The binder covers a surface of YceD, the large ribosomal RNA subunit accumulation protein from Chromatiaceae, where an acidic patch adjoins a leucine-bearing helix and a largely hydrophobic loop. All structures here are predicted, and every outcome is computed from their interfaces rather than measured.

Target sequence: MSAPLPQKLDPWRAVHLGAAFAGSATLAQLPRLAAAVAGADGPAQYALRFERDEARQAVALGQVSMAVRLICQRCLKDVVYRLEAPIALALVRATTGADGLGLVQTPEVADHLDTLPLGEEPINPLDLIEDELLLALPLVPMHGVGECQAALSSGLTENAPATEAAARVNPFAVLATLKSKG

Starting design, a three-helix minibinder of 67 residues: NREFRWEERRLRELRDRVRTQYERDLLELAAERFRELVEALSGSGRIRRLREKFEEALDFFERRFGR

Predicted structure:
């Protein structure tokens, strides 16, 4: 049985201790995801552990799942997506400023790991969970084949260009503004 | 033009093959959401998987439009 993720975590200490975490996070605890979805059918479930692998690389390994509601671009009604994603991060020390180009020197890590540069500051480890969920979102959400019909010509959207309708359901615009300043 | 130059070139080629406004609207939505996702995940270490995600979307559209 593992404790839930704390709000602040020293990732290097967690690696040293071999710390393992498991728990759930509500959509309210995942504000970037909350801005990107229409809703959720329950909390995110996650497991994440910090350790050194056989090559002595500091890693964060785990998985996350969550059922979210998105707007189907065929019918413009809710569609449920059950997001499931592995977490496989190689933790590497950033040798220059957090906003600089010190990551040009890419360390050699296994192909299945994403390289995450980290400084010495504590992190909010739910950010790692949220990053994976954001990446798991479909670029164009839709019901499966035969599960819905194209939006009917109603009085509101019958002649609206599909481009404008699609742009109105683009939740990532808010995320770009939240990501400014590093 | 940085880490996604090949994918942006494929997107440009796909734009030339779009036959309907619906197809164009979906392609442009995917492209815009991808660019915003790249900005949102900058520094998160997920560049390789972002590239894979974009390439999967382009592959889907290429099969849809490549008839």
């Amino acid at each position: 049985m593992s404790a839930p993720l704390p709000q602040k975590l020293d990732p290097w200490r967690a690696v040293h201790l071999g710390a393992a975490f498991a728990g759930s996070a509500t959509l309210a605890q995942l504000p970037r995801l909350a801005a990107a979805v229409a809703g959720a059918d329950g909390p995110a479930q996650y497991a994440l552990r910090f350790e050194r692998d056989e090559a002595r690389q500091a890693v964060a390994l785990g998985q996350v799942s969550m059922a979210v509601r998105l707007i189907c671009q065929r019918c413009l009604k809710d569609v449920v997506y059950r997001l499931e994603a592995p977490i496989a991060l190689a933790l590497v020390r950033a040798t220059t400023g957090a906003d600089g180009l010190g990551l040009v020197q890419t360390p050699e890590v296994a192909d299945h790991l994403d390289t995450l540069p980290l400084g010495e500051e504590p992190i909010n480890p739910l950010d790692l969970i949220e990053d994976e969920l954001l990446l798991a979102l479909p670029l164009v959400p839709m019901h499966g084949v035969g599960e819905c019909q194209a939006a009917l010509s109603s009085g509101l959207t019958e002649n609206a260009p599909a481009t404008e309708a699609a742009a109105r359901v683009n939740p990532f615009a808010v995320l770009a503004t939240l990501k400014s300043k590093g | 033009n940085r880490e996604f130059r090949w994918e942006e070139r494929r997107l440009r080629e796909l734009r030339d093959r779009v036959r309907t406004q619906y197809e164009r609207d979906l392609l442009e939505l995917a492209a815009e959401r991808f660019r915003e996702l790249v900005e949102a995940l900058s520094g998160s270490g997920r560049i390789r998987r972002l590239r894979e995600k974009f390439e999967e979307a382009l592959d889907f559209f290429e099969r849809r439009f490549g008839r």

Each variant is made from, and compared with, the best design so far, called the incumbent.

Problem. Binder Leu29 rests against target Gln73, and the backbone of binder Ser42 hydrogen-bonds to target Lys179. What do p.Leu29Asn and p.Ser42Pro do together?

Solution. The predicted effect is neutral, so the starting design stays. In a shifted pose, Asn29 hydrogen-bonds to Gln73, while Pro42 only grazes target Arg32 and Asp131. Gains and losses may cancel.

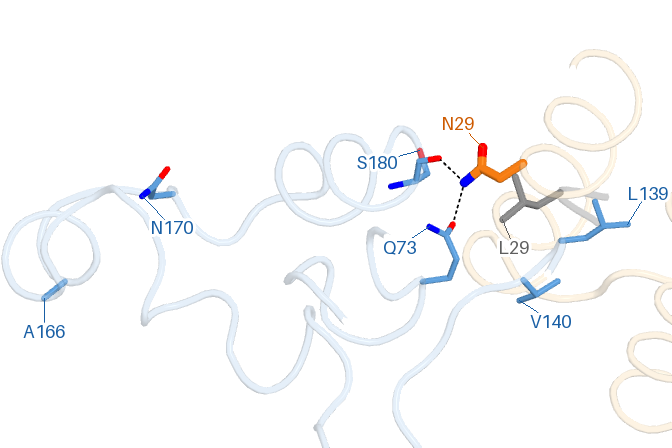
The p.Leu29Asn site, with the old side chain gray, the new one orange and target residues, including Gln73, blue. These views use one predicted model apiece and draw its polar contacts as dashes; the text counts only contacts that most of the models share.

Problem. On the binder's second helix, Leu37 contacts target Leu134 and Phe172. How does p.Leu37Tyr fare?

Solution. Its predicted effect is strongly negative. Tyr37 meets target Leu139 instead, and binder Leu41 loses Leu134 as the pose shifts. The larger, more polar ring probably cannot occupy the leucine's space.

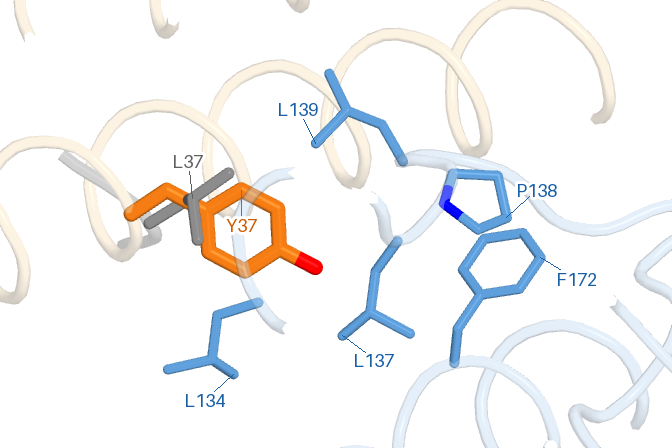
The p.Leu37Tyr site with target Leu134, Leu139 and Phe172.

Problem. Glu56, on the binder's third helix, has no stable target contact. What follows from p.Glu56Arg?

Solution. The predicted effect is positive, and this variant becomes the incumbent. Arg56 has no stable partner either, so contacts do not explain the gain. Added positive charge might suit the target's acidic patch from a distance.

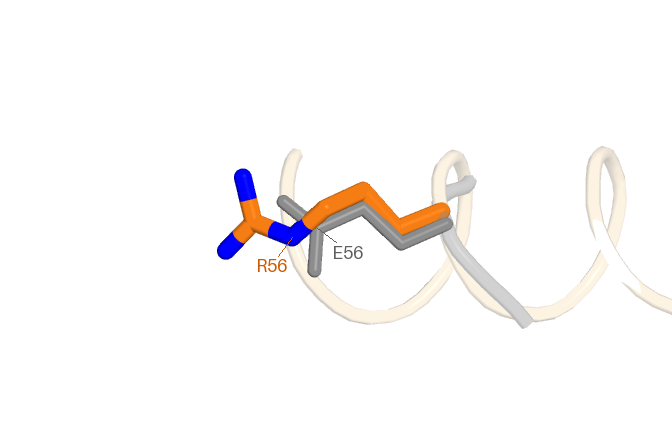
The p.Glu56Arg site, with no target residue close enough to draw.

Problem. Binder Phe60, on the same helix, also lacks a lasting contact. Does p.Phe60Trp matter?

Solution. With a neutral predicted effect, it is not kept. The pose shifts, but Trp60 only brushes target Met142, perhaps burying too little surface to help.

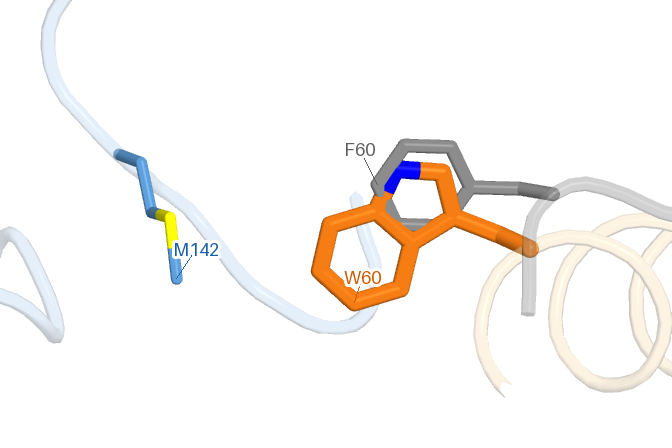
The p.Phe60Trp site beside target Met142.

Problem. Binder Phe34, on the second helix, lies against target Leu139. What happens with p.Phe34Asp?

Solution. A negative effect is predicted. Asp34 scarcely reaches Leu139, and a short, charged side chain is probably a poor replacement for a ring covering that leucine.

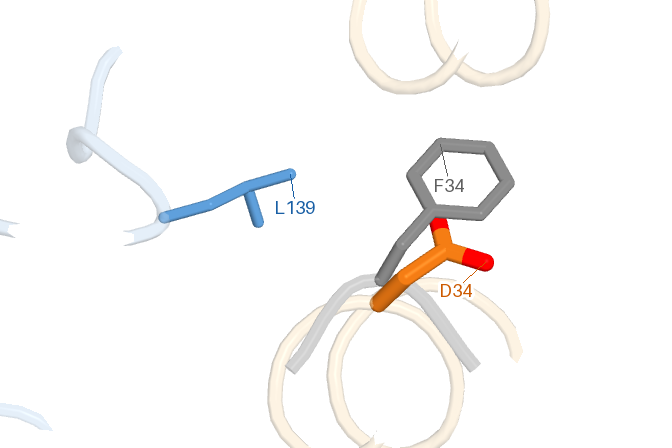
The p.Phe34Asp site beside target Leu139.

Problem. In the incumbent, Leu29 contacts target Gln73 and Val169, while binder Phe60 has no regular partner. What comes of pairing p.Leu29Asp with p.Phe60Trp?

Solution. The pair has a positive predicted effect, and both substitutions join Arg56 in the incumbent. Asp29 hardly meets Gln73, but in the shifted pose Trp60 settles against target Val140 and Met142, and binder Arg33 against target Leu139 and Pro141. Since Trp60 alone is neutral, Asp29 appears to matter, possibly by allowing a pose that seats the larger ring.

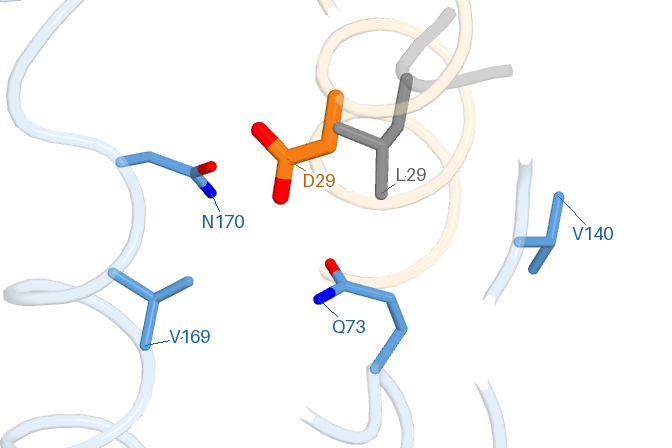
The p.Leu29Asp site with target Gln73, Val140, Val169 and Asn170.

Problem. Leu11 and Glu13, on the binder's first helix, make no sustained target contact. What is the effect of p.Leu11Val with p.Glu13Ala?

Solution. It is predicted to be negative. Neither new residue engages the target, yet the pose moves, parting binder Ala57 from target Leu139 and binder Trp60 from target Val140. The cause may be indirect, such as altered packing between the binder's helices.

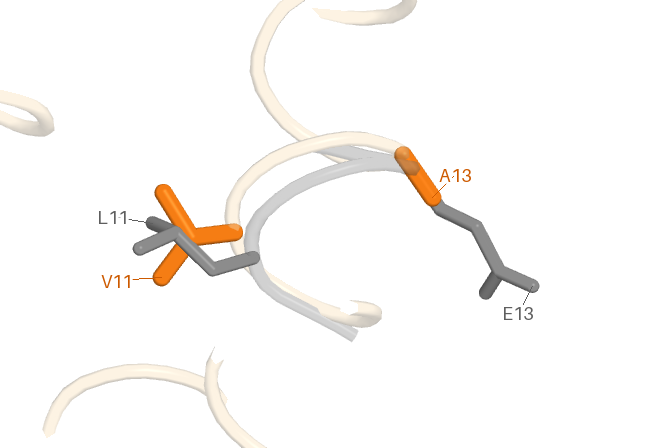
The p.Leu11Val and p.Glu13Ala sites, with the old binder laid onto the new pose and no target residue near enough to draw.

Problem. Binder Leu41 ends the second helix, against target Asp131, Leu134 and Leu135. How does p.Leu41Phe compare?

Solution. The predicted effect is large and negative. Phe41 keeps the same partners, but the pose shifts and binder Ala40 loses its backbone hydrogen bond to target Arg32. The ring may be too bulky here.

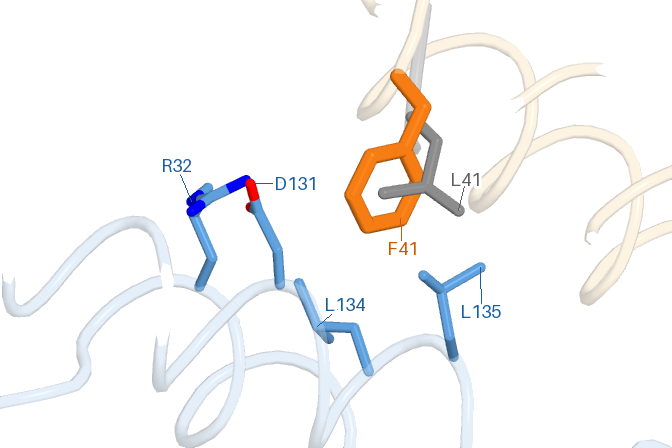
The p.Leu41Phe site with target Arg32, Asp131, Leu134 and Leu135.

Problem. Binder Arg33 contacts target Gln73, Leu139 and Pro141 and hydrogen-bonds to the Leu139 backbone, while binder Phe61 touches target Val140. What do p.Arg33Leu and p.Phe61Tyr bring?

Solution. Together they have a strongly negative predicted effect. Tyr61 retains Val140, whereas Leu33 trades the arginine's partners for target Phe172 in an altered pose. A leucine side chain cannot donate that hydrogen bond, making it the likelier cause, though neither substitution is tested alone.

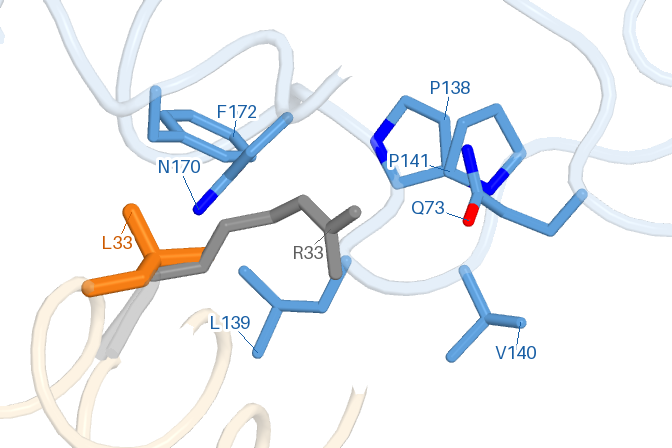
The p.Arg33Leu site with target Gln73, Leu139, Pro141 and Phe172.

Problem. Binder Asp29 grazes target Gln73, and binder Asp59 has no stable partner. How do p.Asp29Leu and p.Asp59Glu fare?

Solution. Their predicted effect is negative. Leu29 regains fuller contact with Gln73, but binder Arg33 loses target Pro141, and binder Arg46 its salt bridge to target Asp114. This fits a preference for Asp29, although Glu59, still without a partner, could contribute.

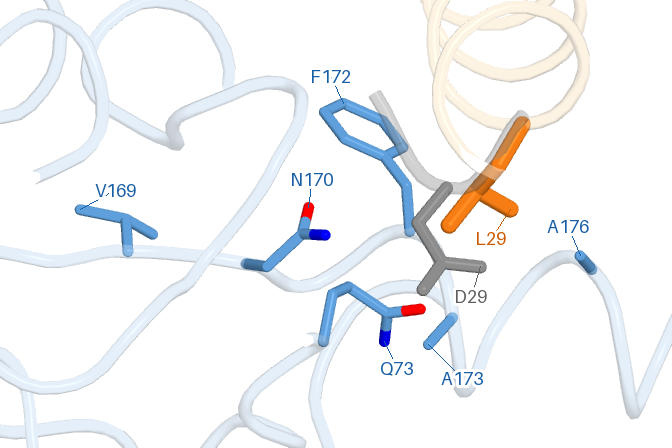
The p.Asp29Leu site with target Gln73, Val169, Asn170 and Phe172.

Problem. Binder Asp29 lightly touches target Gln73, as binder Ala30 does target Leu139 and Val140. What results from p.Asp29Pro with p.Ala30Met?

Solution. The prediction is a negative effect. Met30 lies firmly against Leu139 and Val140, and Pro29 skims Gln73 and Leu139, but the pose shifts and binder Leu26 and Phe61 lose Gln73 and Val140, respectively. Proline may distort the helix, or methionine may displace its neighbours.

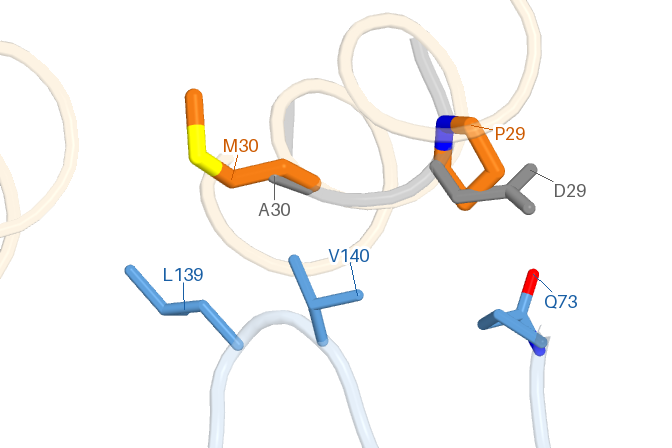
The p.Asp29Pro and p.Ala30Met sites with target Gln73, Leu139 and Val140, the old binder overlaid on the new pose.

Problem. Binder Tyr22 hydrogen-bonds to the backbone of target Gln73, and Arg46, in a binder loop, forms salt bridges with target Asp114 and Glu132. What about p.Tyr22Asn with p.Arg46Leu?

Solution. A large negative effect is predicted. Asn22 has no lasting contact, and Leu46 sits against target Asp114, Asp131, Glu132 and Leu135 in a changed pose. Covering acids without balancing their charge is probably costly, as may be losing the hydrogen bond.

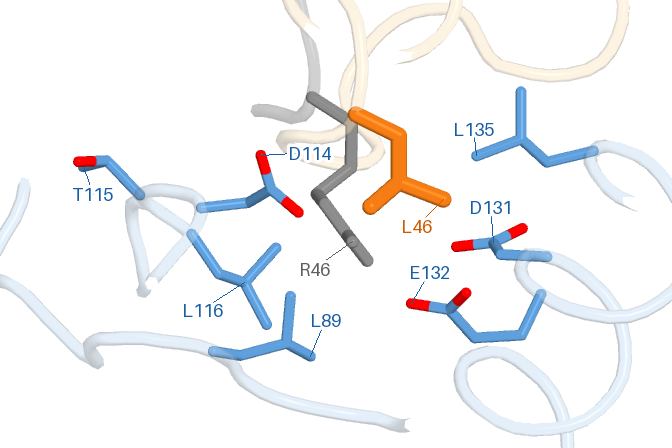
The p.Arg46Leu site with target Asp114, Asp131, Glu132 and Leu135.

Problem. Binder Asp25 just reaches target Asn170, while binder Arg46 pairs with target Asp114 and Glu132. How do p.Asp25Glu and p.Arg46Val compare with the incumbent?

Solution. Here too the predicted effect is strongly negative. The pose shifts, Glu25 finds no regular partner, and Val46 contacts only target Leu135. Both variants lacking Arg46 point to its salt bridges as important, though each carries another substitution.

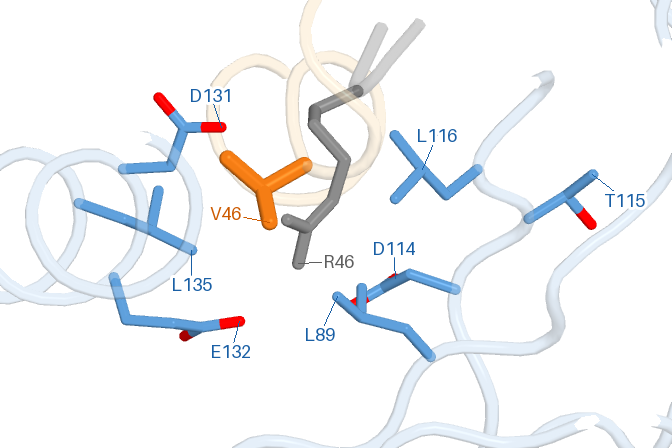
The p.Arg46Val site with target Asp114, Glu132 and Leu135.

Problem. Binder Lys53, on the third helix, touches target Leu139 and hydrogen-bonds to the backbones of target Leu135 and Leu137; binder Asp25 brushes target Asn170. What do p.Asp25His and p.Lys53Tyr do?

Solution. The predicted effect comes out negative. His25 hydrogen-bonds to target Gln73, and Tyr53 contacts Leu135 and Leu139 while bonding to the Leu137 and Leu139 backbones. However, the pose moves, and binder Phe34 and Leu50 lose Leu139 and Leu135, respectively, suggesting that the ring crowds them out.

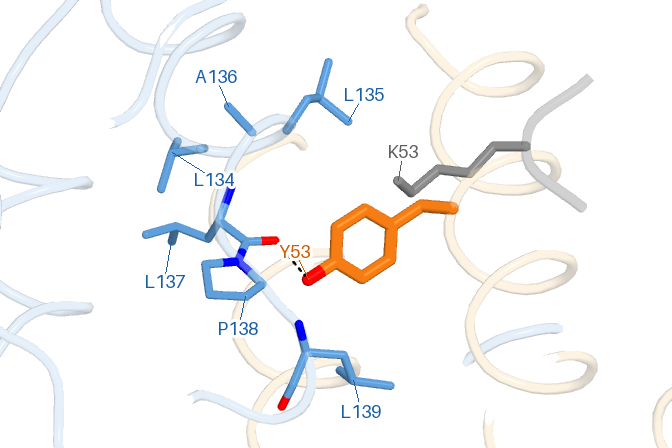
The p.Lys53Tyr site with target Leu135, Leu137 and Leu139.

Problem. Binder Asp29 skims target Gln73, and binder Glu55 makes no sustained contact. What follows from p.Asp29Leu with p.Glu55Gln?

Solution. This pair's predicted effect is negative. Leu29 rests against Gln73 and Gln55 remains unengaged, while a shift separates binder Trp60 from target Val140. That again suggests Asp29 supports the incumbent's pose, without ruling out an effect of Gln55.

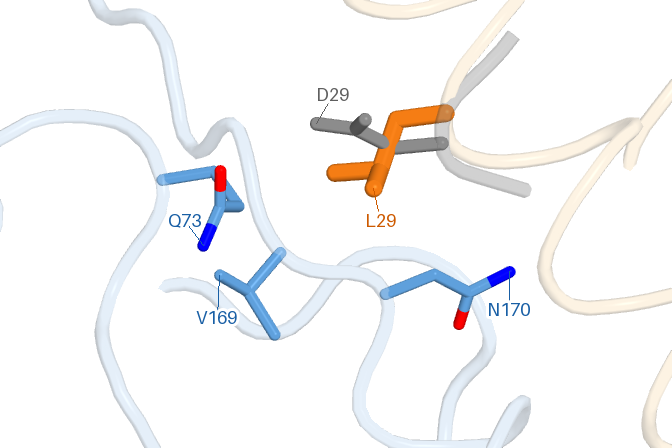
The p.Asp29Leu site with target Gln73, Val169 and Asn170.

Problem. Arg17, on the binder's first helix, has no stable target partner. Does p.Arg17Met change anything?

Solution. The predicted effect is neutral, and the incumbent stands. Binder Arg46 gains contacts with target Asp131 and Leu135, but Met17 stays outside the interface, which probably explains the tolerance.

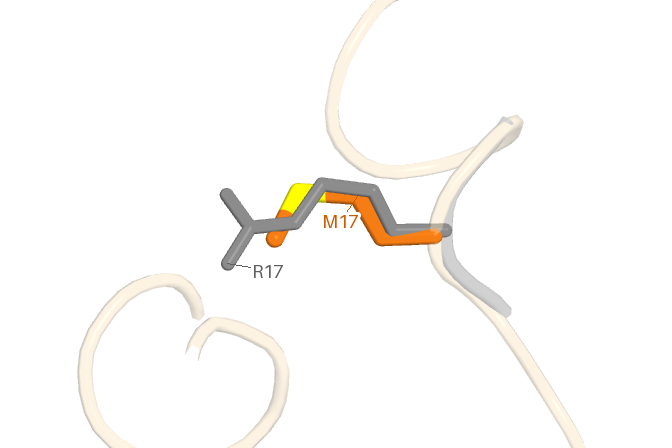
The p.Arg17Met site, with the old binder overlaid on the new pose and no target residue near enough to draw.

The best design carries p.Leu29Asp, p.Glu56Arg and p.Phe60Trp. It is predicted to be far better than the start, with a confidently modelled interface.

Final sequence: NREFRWEERRLRELRDRVRTQYERDLLEDAAERFRELVEALSGSGRIRRLREKFERALDWFERRFGR

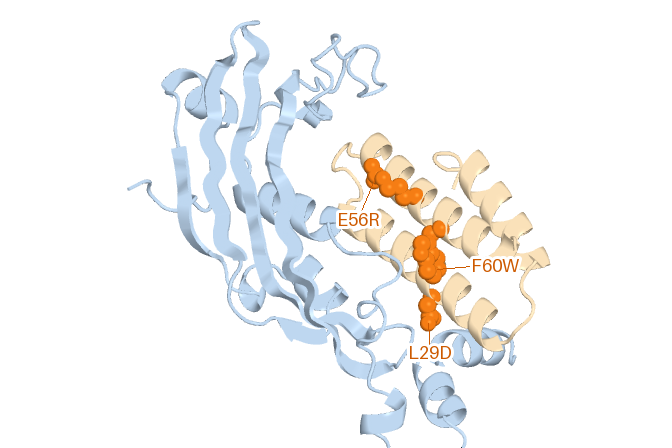
The final complex, with the target pale blue, the binder pale orange and side chains that differ from the start as orange spheres.

Against this target, the predictions favor positive charge at the acidic patch: binder Arg46 and Arg49 pair with target Asp114 and Glu132, and binder Arg48 with Asp114. They favor leucines at binder positions 37 and 41 against the target helix, and aromatic rings along the hydrophobic loop, with binder Phe34 on target Leu139 and binder Trp60 on target Val140 and Met142. Binder Tyr22, Arg33 and Lys53 supply hydrogen bonds to the target backbone. Binder Arg56, and Asp29 alongside Trp60, are favored despite making little contact themselves.

The predictions disfavor rings at binder positions 37 and 41 and aspartate at 34. On the less certain evidence of paired substitutions, they also disfavor hydrophobic replacements for binder Arg33 or Arg46, and bulkier residues that gain contacts at their neighbours' expense.